Shaping a minibinder against Stage V sporulation protein S

The surface this binder covers on Stage V sporulation protein S, from Bacillaceae, is a set of strands rich in nonpolar side chains, bordered by a helix and loops that bring charged groups close by.

The target sequence is: MKIWSRCRRFIELERQKKRLFIEAFVYLAWARLMKEKSFEKVASSLHLQMNETSFETEAAHKQTLQNVSDALYAMSGYTFWESQCLVKALAGMKMLEKRNIESTLYLGTAKDEDHQLVAHAWLRSGSFYVSGVEGKERYTVIAKFAKHPTKRRTG

The starting minibinder, 89 residues long, is: MAEILKAIRETLKLYKELLGDEDKEIAAIRDDFIKKVNEAIRKIKSEEKLEKRLYRLLLSYLSDVFDAVMGQMDAYAKANGGKPPKLNN

All structures here are computed, and every gain or loss in binding is a prediction, with no measurement behind it.

The binder's third helix makes most of the contacts, running from the target's M50 and F145, past F39 and E40, to the strand holding Q116 through A119. Its first helix rests against target L117, T140 and I142, and its tail reaches target D112, R138 and Y139. Each design is built on the current lead and compared with it, beginning with the starting sequence.

What happens with M to I at position 73, in the third helix? The design is predicted to bind far worse. I73 keeps methionine's contact with target V118 and adds A119, but binder V69 loses target T109 and binder Y76 no longer rests on target Q116. A stiff, branched side chain may shift how this stretch of helix sits.

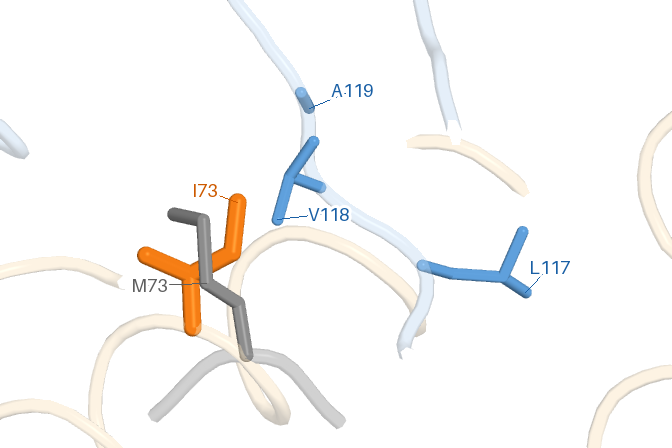
M to I at position 73 beside target L117, V118 and A119, with the old side chain gray, the new one orange and target residues blue. The close-ups each come from a single predicted structure, whose polar contacts are dashed; only those that persist from model to model count as bonds in the text.

How does D to T at position 67 fare together with L to Y at position 87? The pair is expected to reduce affinity. In the third helix, D67 lies against target S38 and F39 and hydrogen bonds to the F39 backbone, while L87 in the tail meets target R138 and Y139. Neither replacement holds a steady contact, so either could be responsible.

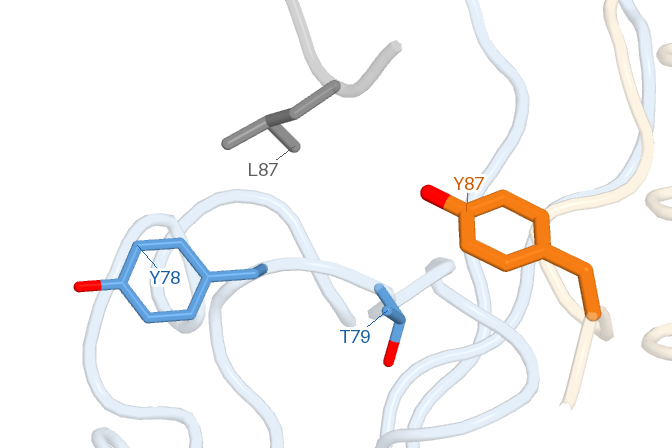
L to Y at position 87 with target Y78 and T79, the old binder overlaid on the new pose.

And Q to N at position 72, which shortens a third-helix amide by one carbon? This is predicted to be strongly deleterious. Q72 only brushes target Q116 and L117, N72 has no lasting contact, and binder V69 loses target T109. Such small differences do not explain so large an effect.

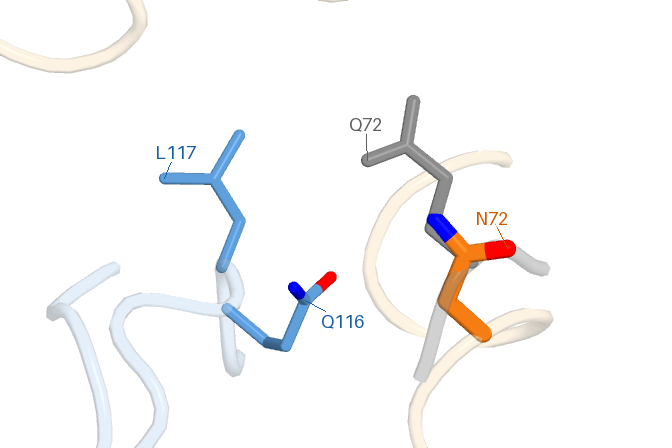
Q to N at position 72, near target Q116 and L117.

What follows from L to E at position 19 with N to Y at position 89? By the model, this design is much less likely to bind. E19, in the first helix, still meets target L117, and Y89 gives the tail's tip a new contact with target R138. However, binder Y15 loses its hydrogen bond to the backbone of target I142. A charge against a leucine is a plausible cost, though the two changes are not separated.

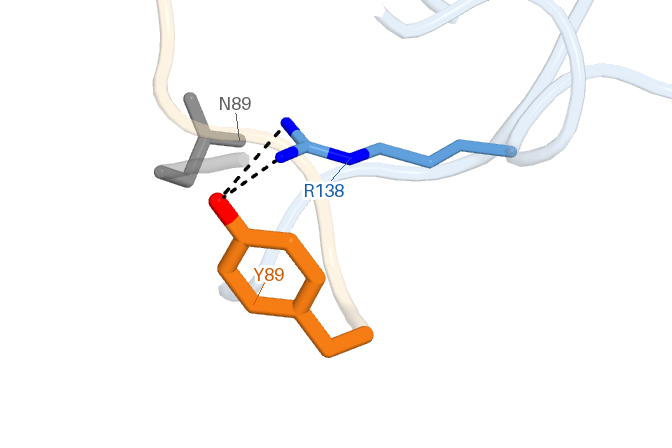
N to Y at position 89 with target R138, the old binder overlaid on the new pose.

Does V to I at position 65 matter? The change is predicted to be neutral. Both side chains merely graze target I142 from the third helix, and a new contact between binder I26 and target L117 brings no evident benefit.

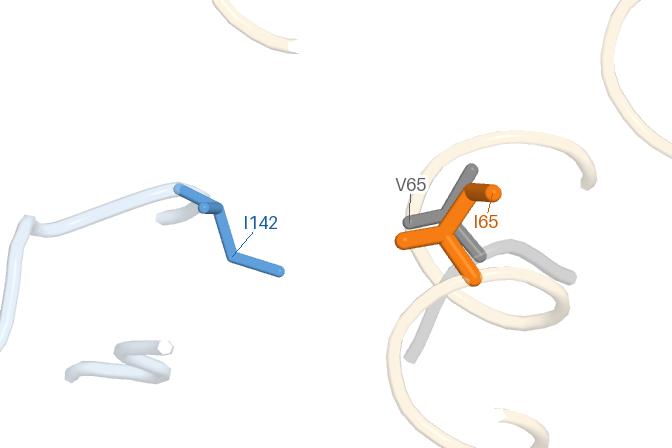
V to I at position 65, next to target I142.

What about L to K at position 18 with D to F at position 67? Predicted binding stays about the same, so the starting sequence remains the current lead. K18, in the first helix, keeps leucine's contact with target T140. F67 gives up the backbone hydrogen bond and lies against target K35, F39 and L86, while binder Y55 and S60 lose their hydrogen bonds to target M50 and E40. New packing may offset the lost polar contacts.

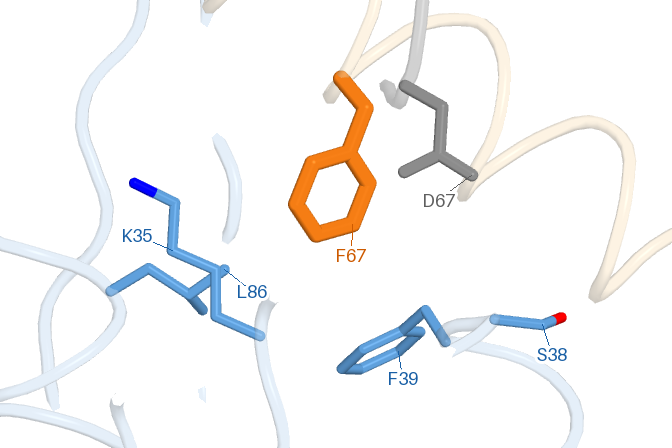
D to F at position 67, among target K35, S38, F39 and L86.

Where does Y to N at position 76 take us? The design is predicted to bind better and becomes the current lead. Y76, late in the third helix, hydrogen bonds to target D114 and leans on Q116. N76 keeps the Q116 contact and hydrogen bonds to that residue instead, while binder K86 gains a contact with target E113. The short amide seems a better match for this polar edge, and it is carried forward.

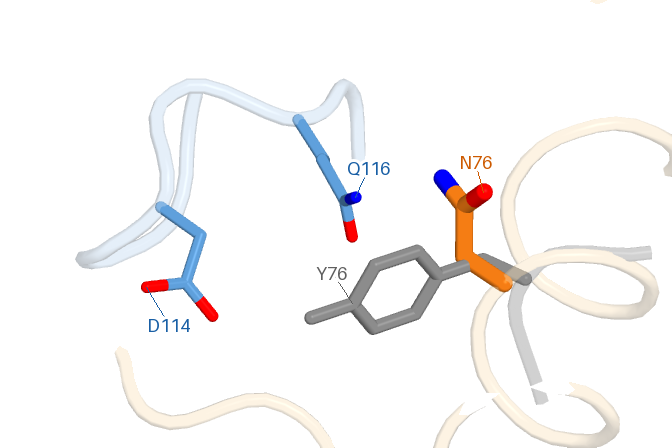
Y to N at position 76, with target D114 and Q116.

With N76 in place, what does D to F at position 67 do alone? It is predicted to destabilize the complex greatly. The hydrogen bond to the target's F39 backbone goes, and the ring meets only target K35 and L86. Binder S63 also loses target E40, and binder L62 loses target M50. The ring's failure to reach F39 this time may matter, but the earlier F67 design differs at both 18 and 76, so the cause of the contrast is uncertain.

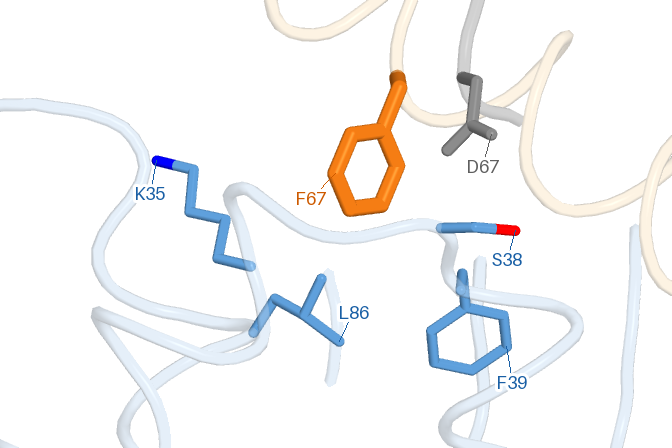
D to F at position 67, shown with target K35, S38, F39 and L86.

How does the tail respond to N to V at position 88? Expected affinity is essentially unchanged. N88 skims target E113 and R138, whereas V88 settles against D112 and E113. Meanwhile, target D112 exchanges binder L87 for P85, which suggests that the tail simply rearranges.

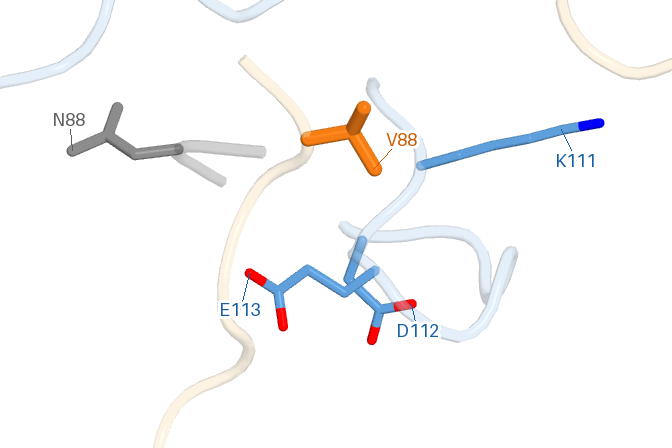
N to V at position 88 with target K111, D112 and E113, the old binder overlaid on the new pose.

What would you expect of L to P at position 59? The model makes this design far less likely to bind. L59 touches target E40, M50 and F145. Proline keeps the latter two, and binder Y55 loses its hydrogen bond to the target's M50 backbone. Proline lacks the backbone hydrogen that a helix uses for bonding, so it probably distorts the third helix.

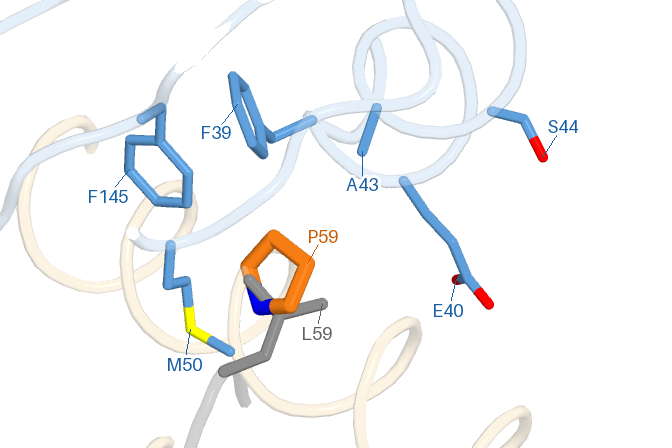
L to P at position 59, with target F39, E40, A43, S44, M50 and F145.

What if S to V at position 63 comes with F to I at position 66? Predicted binding is far worse, and the binder cannot be placed with confidence. In the current lead, S63 sits against target F39 and E40 and hydrogen bonds to the E40 backbone, while F66 covers target L107, A119 and I142. Valine may crowd the first site, or isoleucine may underfill the second, but there are no reliable new contacts to consult.

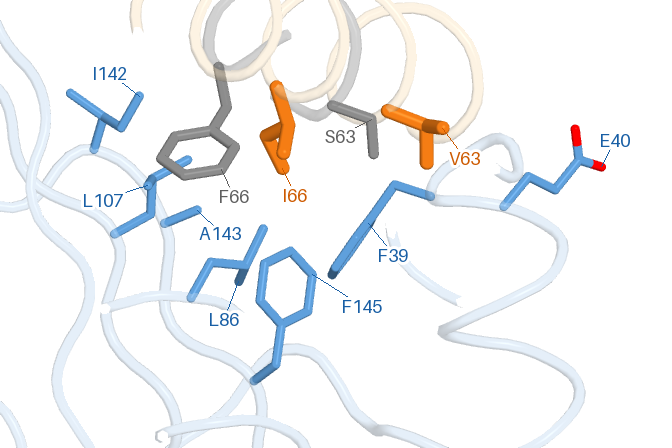
S to V at position 63 and F to I at position 66, with target residues including F39, E40, L107 and I142.

How about S to G at position 60 with S to R at position 63? A large drop in affinity is expected, again without a trustworthy structure. Both serines hydrogen bond to target E40 in the current lead. Glycine removes a hydroxyl and tends to loosen helices, and arginine may be too bulky for so close an approach.

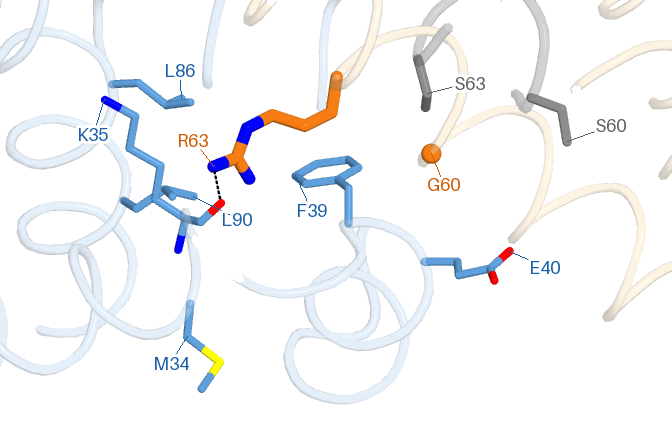
S to G at position 60 and S to R at position 63, with target residues including K35, F39, E40 and L86.

What comes of M to K at position 70, further along the same helix? The prediction is neutral. M70 rests on target A119, while K70 makes only glancing contact with target K35, L86 and A119. The methionine's packing appears to be dispensable, though the current lead keeps it.

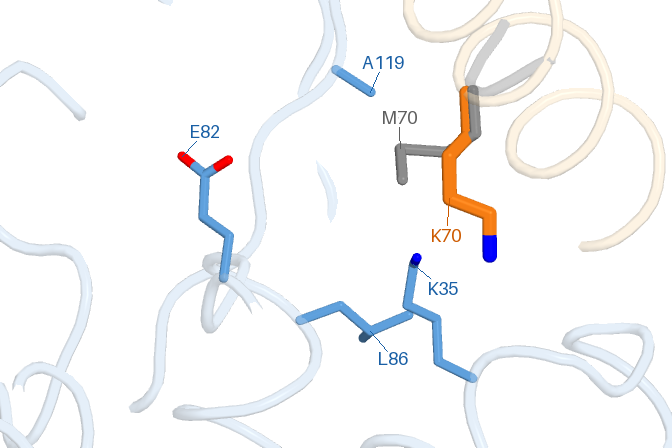
M to K at position 70, near target K35, E82, L86 and A119.

And N to W at position 88? The design is about as likely to bind as the current lead, by the model. The large ring finds no stable partner in place of asparagine's faint contacts, and binder K86 loses a backbone hydrogen bond to target E113. As with valine, this position seems to contribute little.

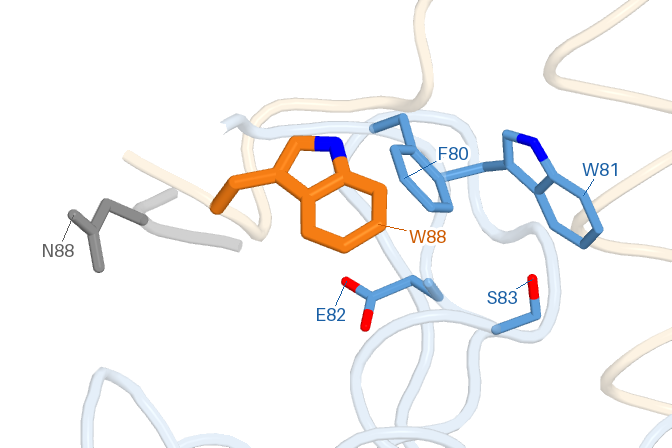
N to W at position 88 with target F80, W81, E82 and S83, the old binder overlaid on the new pose.

What do S to K at position 60 and S to R at position 63 do together? They are predicted to be highly deleterious, and no dependable arrangement of the complex emerges. Positive charges might seem suited to target E40, but these long side chains replace the small serines that hydrogen bond to it. Crowding at 63 would fit all the designs that alter it, although none alters it alone.

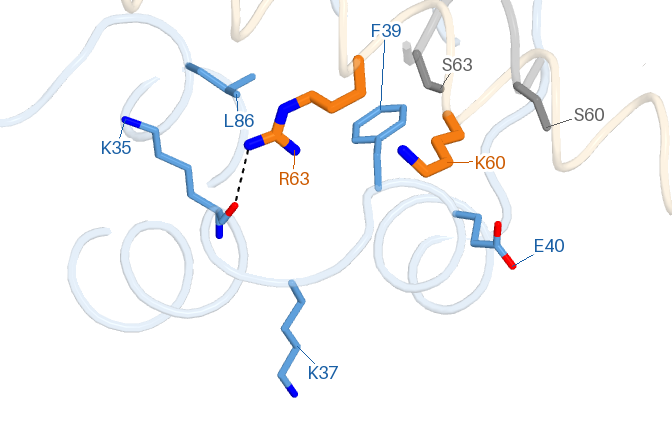
S to K at position 60 and S to R at position 63, with target K35, K37, F39, E40 and L86.

What happens with L to F at position 59 and F to W at position 66? The pair is predicted to stabilize the complex, and this design becomes the current lead. F59 keeps target E40, M50 and F145 and adds A43. W66 keeps target L107 and A119, leaves I142, and gains F39, H120 and A121. Binder S63 loses its hydrogen bond, and binder V69 loses target T109 and V118. Fuller coverage by the larger aromatic side chains probably outweighs these losses, but neither change can be credited separately.

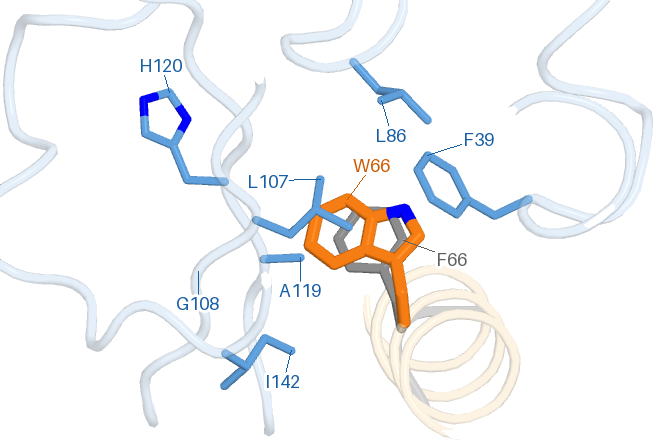
F to W at position 66, with target residues including F39, L107, A119, H120 and I142.

That design, carrying F59, W66 and N76, is the best overall. It has a confidently modelled interface and is predicted to bind far better than the start.

Its sequence is: MAEILKAIRETLKLYKELLGDEDKEIAAIRDDFIKKVNEAIRKIKSEEKLEKRLYRLLFSYLSDVWDAVMGQMDANAKANGGKPPKLNN

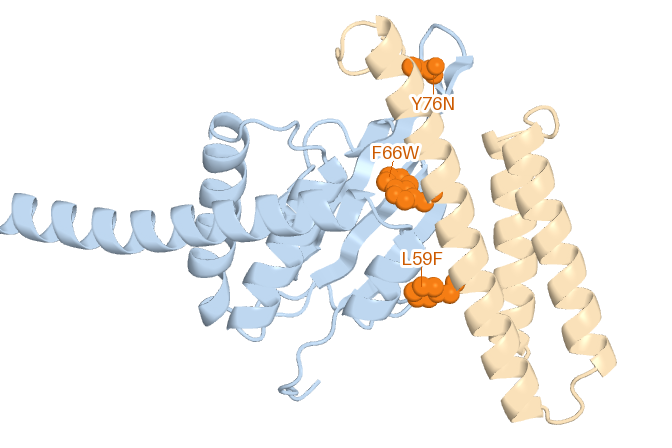
The whole final complex, with the target pale blue, the binder pale orange and side chains that differ from the start as orange spheres.

So what does this target want from a binder? The predictions favor an intact third helix with large aromatic side chains, taken as a pair, at 59 against target M50 and F145 and at 66 against target F39, L107 and A119. At 76 they favor a short amide that hydrogen bonds to target Q116. They also favor keeping binder M73 and Q72, and D67 for its bond to the target's F39 backbone. On the less direct evidence of paired changes, the binder does best to keep small serines at 60 and 63 and leucines at 19 and 87.

Binder positions 65, 70 and 88 tolerate the changes tried, with no predicted gain. The predictions argue against proline at 59, isoleucine at 73 and asparagine at 72, and more tentatively against bulk at 63, a negative charge at 19, or trading the hydrogen bond at 67 for a nonpolar ring.